# Editing a minibinder against DNA polymerase III subunit chi

Our target was DNA polymerase III subunit chi from Comamonadaceae.

Target sequence: MTSVEFHFNAADKLNYTCRLLRKANAKGSNVVVIAQQPLLSELDAALWSFDTLSFLPHCVAGGAADNVLTASPIVIADSTRLAPHADVLVNLSNTVPAGFERFERLIEVVSQDQQDRLVARQRWKHYADRGYSIDRKEVESKSA

Starting minibinder: QEEEEEEIIRRKKEFVRYWYDKANAAAAAGDDEAYAEAFKQYKKEWQELLELIREFEEKMEEEERRRQ

The two are predicted to dock like this:
Amino acid sequence: MTSVEFHFNAADKLNYTCRLLRKANAKGSNVVVIAQQPLLSELDAALWSFDTLSFLPHCVAGGAADNVLTASPIVIADSTRLAPHADVLVNLSNTVPAGFERFERLIEVVSQDQQDRLVARQRWKHYADRGYSIDRKEVESKSA
Amino acid sequence: QEEEEEEIIRRKKEFVRYWYDKANAAAAAGDDEAYAEAFKQYKKEWQELLELIREFEEKMEEEERRRQ
């Protein structure tokens, strides 16, 4: 059964996600990230450059060639439909990602923005109503 | 010296990104020959970049041990 974690109070959702993905990649985890525009494109660009001394191979599912998609440990997508991994799913969108049940871990990232928090409570209720165990983690602010 | 190594890594990342972009563009254009070559170069540059980063990390770890 998928483990659900809410990482809340992120001051900068984009920067936090880059750091989360760096940590996951260092541990050898494969990650699918669900995001919508413009955040999807912003994350794609940021992963190339947010840390000069790290390399985070990644791609965007809708734009990547087949071999690039299967080779990439980090896949950014707007849905789980074509996801090549089942380890970790990171949700940056405002909806419950269809197909999340196929993943071992689901990480919900919630910013300090009031609207983002309101919508995230609806997703929390969705998981709680279905019997998922939900862990909470407060995000520490950090300059990159 | 560290600044020079960081610049080498940054430039290598640019080469990786270049071939990544070429591979995806060639695939989108249906150019199988260009795609095969670009993907090969992408993976080659990827592996070289990982080695450069690993070598840099080992050097920094060695320097830290000497200071302790």

Every structure and every change in binding that follows was computed, and none was measured.

## 1. F56H

We began with F56H, in the binder's second helix, and the edit was predicted to weaken binding. Phe56 had rested against the target's Leu53, and histidine did too, although elsewhere the binder's Asn24 lost touch with the target's Ala64. Why would a ring in the same place do less well? Histidine is smaller and more polar, so it probably made a poorer partner for a leucine. We kept the starting design.

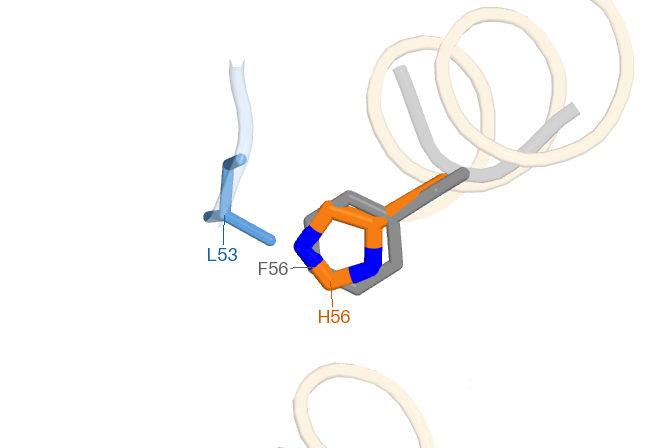
F56H beside the target's Leu53, with the old side chain in gray, the new one in orange and the target's residues in blue. Here and below, any dashes link polar atoms that lie close in one sampled model; the text goes by what most predictions agree on, which may be fewer bonds.

## 2. G30R

With G30R, predicted binding was essentially unchanged. This position lay in the loop between the binder's helices, and neither glycine nor arginine made a lasting contact with the target. A long, charged side chain was presumably tolerated because it had little to interact with. The edit was not kept.

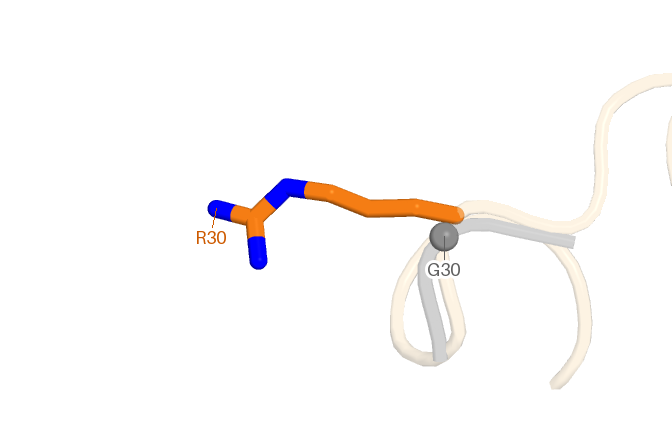
G30R, with no target residue near enough to be drawn.

## 3. I53L

Under I53L, the modelled interface deteriorated sharply. The binder's Ile53, in the second helix, had nestled against the target's Leu53, Ser54 and Phe55, and leucine reached those same residues. Farther away, the binder's Tyr35 lost its hydrogen bond to the backbone of the target's Asn67.

The contacts hardly explained so large a drop. Leucine has the same volume as isoleucine but branches one carbon farther out, so the exact shape may have mattered.

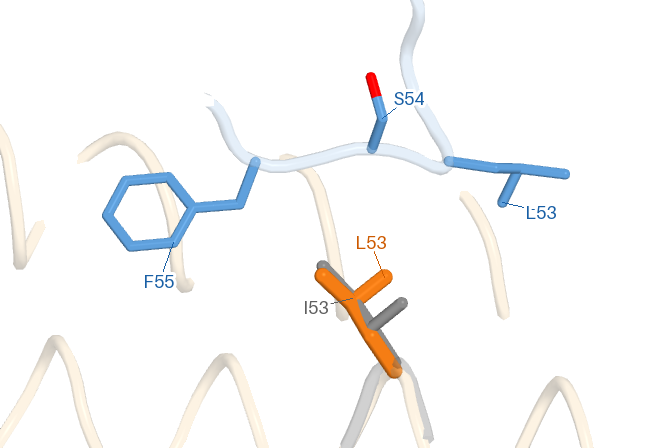
I53L against the target's Leu53, Ser54 and Phe55.

## 4. I53F

At the same position, I53F was expected to hurt binding severely. Where isoleucine had fitted against the target's loop from Leu53 to Phe55, phenylalanine left the binder without a reliable placement, so we had no new contacts to read. Both replacements were hydrophobic, which suggested that this spot needed isoleucine's particular shape as well as its oily character. Ile53 stayed.

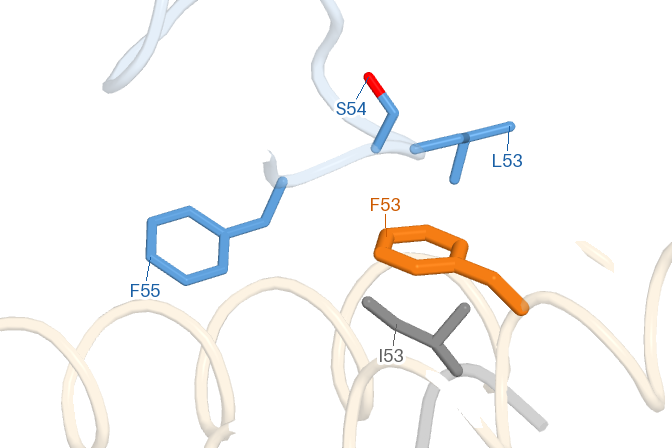
I53F with the target's Leu53, Ser54 and Phe55.

## 5. E6D

E6D, near the start of the first helix, underperformed badly in silico. The binder's Glu6 had only grazed the target's Thr52 and Leu53, yet with aspartate the modelled complex became uncertain. Notice that the charge stayed the same and just one methylene was removed. Shorter reach, or aspartate's lower preference for helices, might have been responsible, but such faint contacts could not settle the matter.

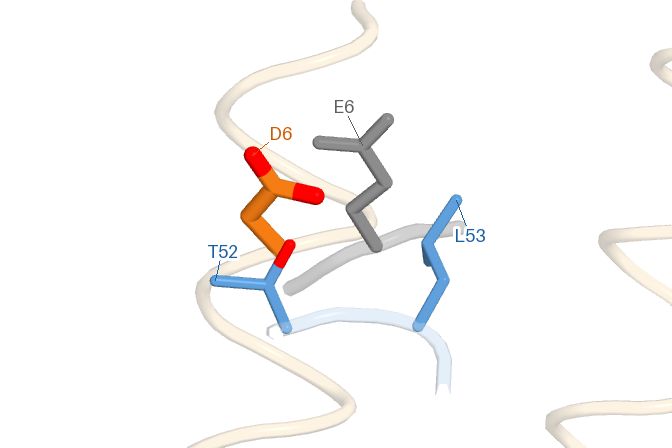
E6D near the target's Thr52 and Leu53.

## 6. W46M

The modelled interaction got much weaker with W46M. From the binder's second helix, Trp46 had spanned the target's Phe55, Pro57, Ala71 and Pro73. Methionine held on to Phe55 and Pro57 but no longer reached the others, and a new contact between the binder's Lys13 and the target's Phe55 did not make up for it. A thin, flexible chain probably could not cover this nonpolar patch as the broad indole ring had.

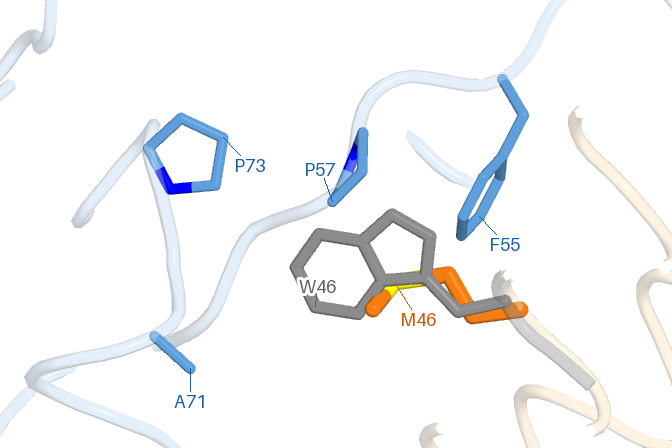
W46M among the target's Phe55, Pro57, Ala71 and Pro73.

## 7. Y20T

Back in the first helix, Y20T was predicted to weaken binding greatly. The binder's Tyr20 had lain against the target's Trp48, Cys59 and Val68, whereas the threonine variant could not be docked with any certainty. Threonine is short and branches right beside the backbone, which is unfavorable in a helix. It may have failed to reach the target, unsettled the helix, or both.

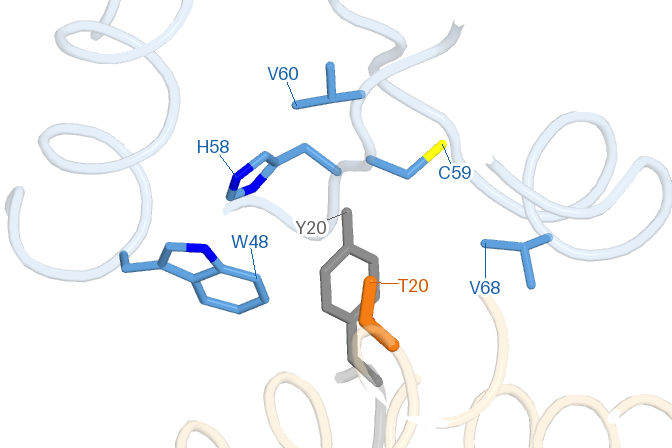
Y20T with the target's Trp48, His58, Cys59, Val60 and Val68.

## 8. R10E

R10E reversed a charge in the first helix and was expected to hurt a great deal. The binder's Arg10 had merely brushed the target's Thr52, while glutamate both leaned on that residue and hydrogen-bonded to it. So we had more contact and a poorer prediction. One possible reason was electrostatic, since the target's neighboring Asp51 was also negative, but the contacts themselves did not account for the loss.

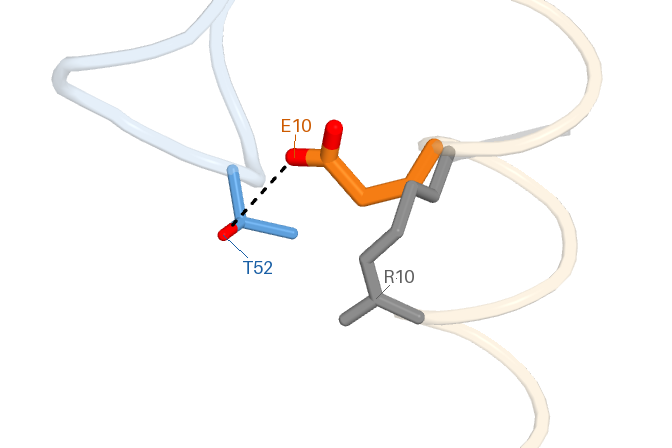
R10E next to the target's Thr52.

## 9. N24V

When N24V was introduced, the modelled interface deteriorated dramatically. Asn24, in the binder's first helix, had touched the target's Ala64 and formed a hydrogen bond with the backbone of Ala65. With valine, no trustworthy arrangement of the complex emerged. Valine is close to asparagine in size, but its side chain cannot hydrogen-bond, so the likely cost was a polar link to the target's loop.

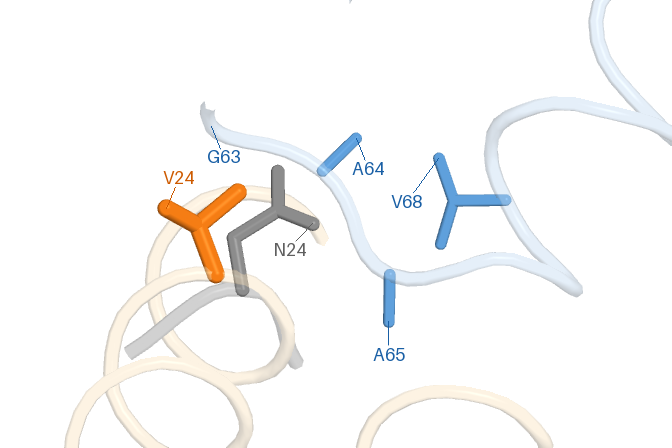
N24V beside the target's Gly63, Ala64, Ala65 and Val68.

## 10. K43L

The K43L variant fell far short in silico, underperforming the starting design. Lys43, in the binder's second helix, had made only glancing contact with the target's Ala71, and leucine made no persistent contact with the target at all. That small difference did not explain the result. Lysine's charge or length may have mattered indirectly, perhaps within the binder itself.

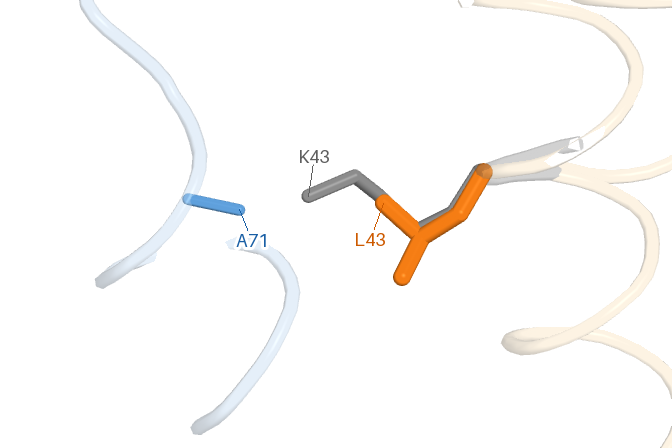
K43L near the target's Ala71.

## 11. Y20Q

Y20Q took us back to position 20 of the first helix, and it was predicted to strengthen binding. Glutamine gave up tyrosine's contacts with the target's Trp48 and Cys59, stayed against Val68, and added a hydrogen bond to the backbone of His58.

Compare that with threonine, which was also polar. Glutamine is longer and more at home in a helix, so it could plausibly deliver its amide to a backbone group beyond threonine's reach. Apparently this position needed reach more than it needed a ring. The variant became the best design so far, and the edits that followed were made on it.

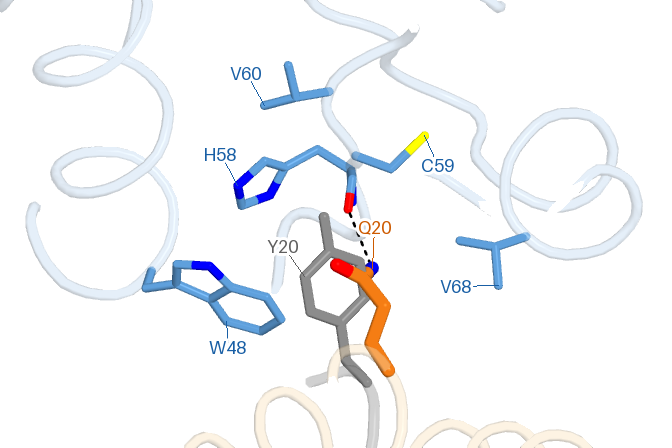
Y20Q with the target's Trp48, His58, Cys59, Val60 and Val68.

## 12. A23W

Adding A23W made the modelled interaction far weaker than in the best design so far. Ala23, in the binder's first helix, had sat just within reach of the target's Ala65 and Val68. With tryptophan, the binder had no dependable position on the target. Light contact need not mean spare room, and the bulky ring probably crowded a place where the two proteins came close.

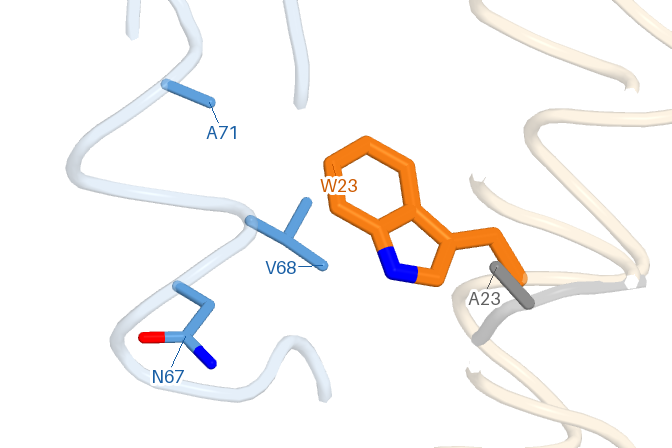
A23W near the target's Asn67, Val68 and Ala71.

## 13. E6K

E6K neither helped nor hurt predicted binding appreciably. In the best design so far, the binder's Glu6 rested on the target's Thr52 and Leu53. Lysine did likewise, and the binder's Arg10 also settled against Thr52.

Recall how poorly aspartate had fared here, albeit in the starting design. Glutamate and lysine carry opposite charges, but both are long and comfortable in helices, so those properties seemed to count for more than charge. We kept glutamate.

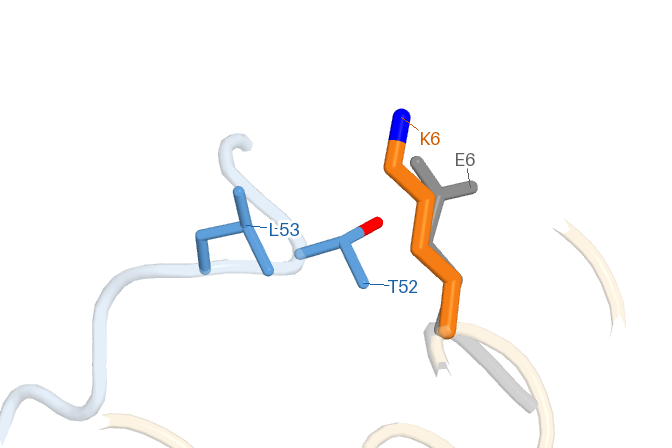
E6K against the target's Thr52 and Leu53.

## 14. F39T

In the second helix, F39T was expected to hurt binding heavily. The binder's Phe39 had pressed against the target's Asn67 and Val68, at the start of a short helix. Threonine lost Val68 and scarcely reached Asn67. The simplest reading was that a small, polar side chain left bare a surface that the phenyl ring had covered.

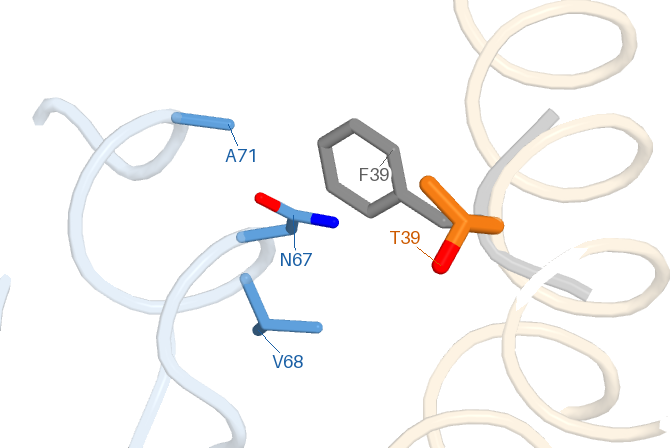
F39T facing the target's Asn67, Val68 and Ala71.

## 15. F56L

F56L performed about as well in silico as the best design so far. Leucine took over phenylalanine's contact with the target's Leu53. Elsewhere, the binder's Lys13 gained a contact with the target's Trp48, and the binder's Tyr35 lost its hydrogen bond to the backbone of the target's Asn67.

Set beside histidine, this suggested that position 56 needed a hydrophobic side chain, aromatic or not. It also cast doubt on the Tyr35 bond as the explanation for I53L, since the same bond vanished here at no net cost. The edit was not carried forward.

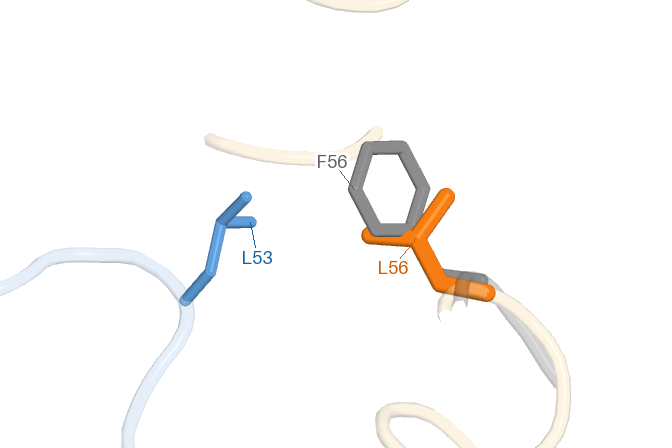
F56L beside the target's Leu53.

## 16. L49Y

With L49Y, the modelled interface deteriorated steeply. Leu49, in the binder's second helix, had been one of several hydrophobic residues gathered around the target's Phe55. The tyrosine variant gave no credible model of the complex. A longer, rigid ring tipped with a hydroxyl probably did not fit into that cluster, although we could not confirm a clash from so uncertain a structure.

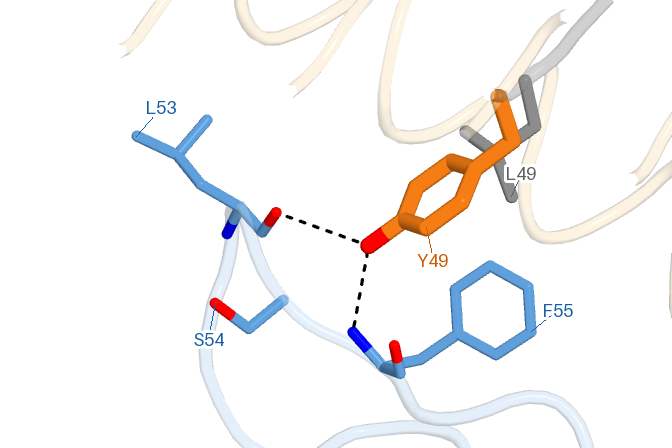
L49Y with the target's Leu53, Ser54 and Phe55.

## 17. R17L

The modelled interaction stayed about as strong after R17L. Arg17, in the binder's first helix, had lain against the target's Trp48, and leucine preserved that contact. The binder's Lys13 also came to touch Trp48, while its Tyr35 lost a hydrogen bond to the target's Asn67. Arginine may have been contributing mainly surface against the indole ring, which leucine could supply without a charge. Arg17 remained in place.

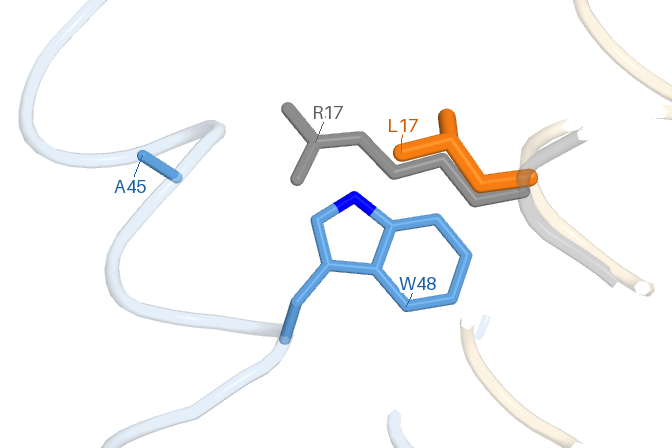
R17L near the target's Ala45 and Trp48.

## 18. K13L

One helical turn away, K13L was predicted to weaken binding drastically. The binder's Lys13 had hydrogen-bonded to the backbone of the target's Trp48, Asp51, Thr52 and Ser54, where a helix gave way to a loop. With leucine, the binder's placement became unreliable. A lysine's positive tip suits a cluster of backbone carbonyl oxygens, and leucine has nothing to offer them, so this edit probably removed a central anchor.

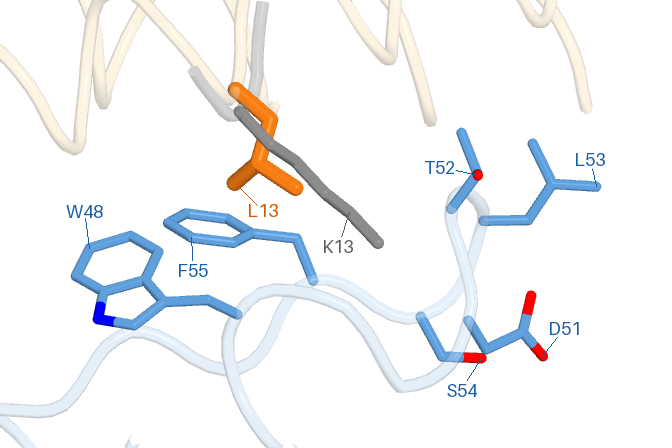
K13L with the target's Trp48 and the loop from Asp51 to Phe55.

## 19. Y35N

Y35N, early in the binder's second helix, outperformed the best design so far in silico. Tyr35 had touched the target's Ala65 and hydrogen-bonded to both the backbone and the side chain of Asn67. Asparagine retained only the side-chain bond. Meanwhile, the binder's Phe39 gained a contact with the target's Ala71, and the binder's Trp46 lost its contact with the target's Pro73.

The smaller amide may have let this end of the helix sit more comfortably while keeping a polar link, though the mix of gains and losses left the reason open. The edit was kept.

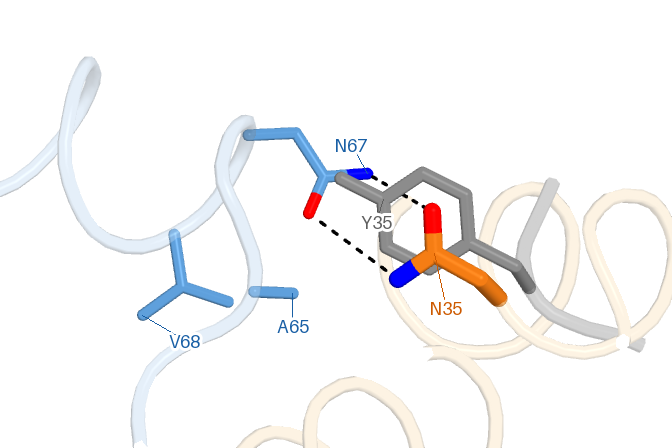
Y35N beside the target's Ala65, Asn67 and Val68.

## What this target wants from a binder

The best design overall carried Y20Q and Y35N, and it was predicted to bind far more strongly than the starting design, with a confidently modelled interface.

Final sequence: QEEEEEEIIRRKKEFVRYWQDKANAAAAAGDDEANAEAFKQYKKEWQELLELIREFEEKMEEEERRRQ

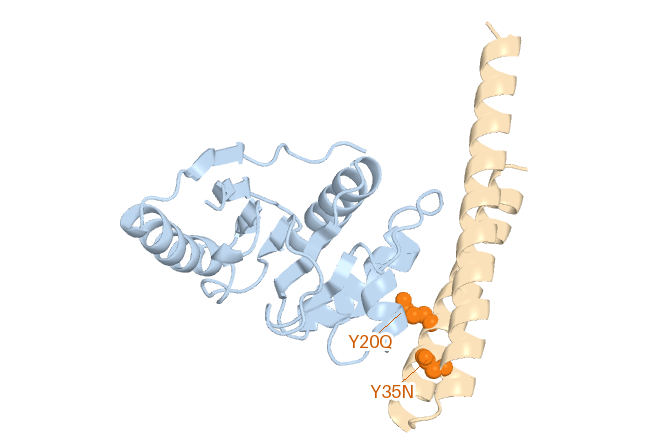
The whole final complex, with the target in pale blue, the binder in pale orange and the side chains changed from the start as orange spheres.

So what should we take away? The predictions favored a closely fitted hydrophobic cluster around the target's Phe55, with the binder's broad Trp46, compact Leu49 and branched Ile53, joined by the untested Val16 and Leu50. They also favored a large nonpolar ring at binder position 39, over the target's Val68, and a hydrophobic residue at 56, against the target's Leu53.

Around that core, they favored polar side chains that could reach the target's backbone: Lys13 for the stretch from Trp48 to Ser54, Gln20 for His58 and Asn24 for Ala65. At binder position 35, asparagine was preferred to tyrosine as a partner for the target's Asn67. There was some freedom too, with arginine or leucine at binder position 17, glutamate or lysine at 6, and glycine or arginine at 30.

The predictions argued against adding bulk at binder positions 23, 49 and 53, shrinking 39 or 46, placing short side chains at 6 or 20, and making 13 or 24 hydrophobic. Even swapping Ile53 for leucine was costly. Finally, they favored leaving the binder's Arg10 and Lys43 as they were, although both made little contact with the target.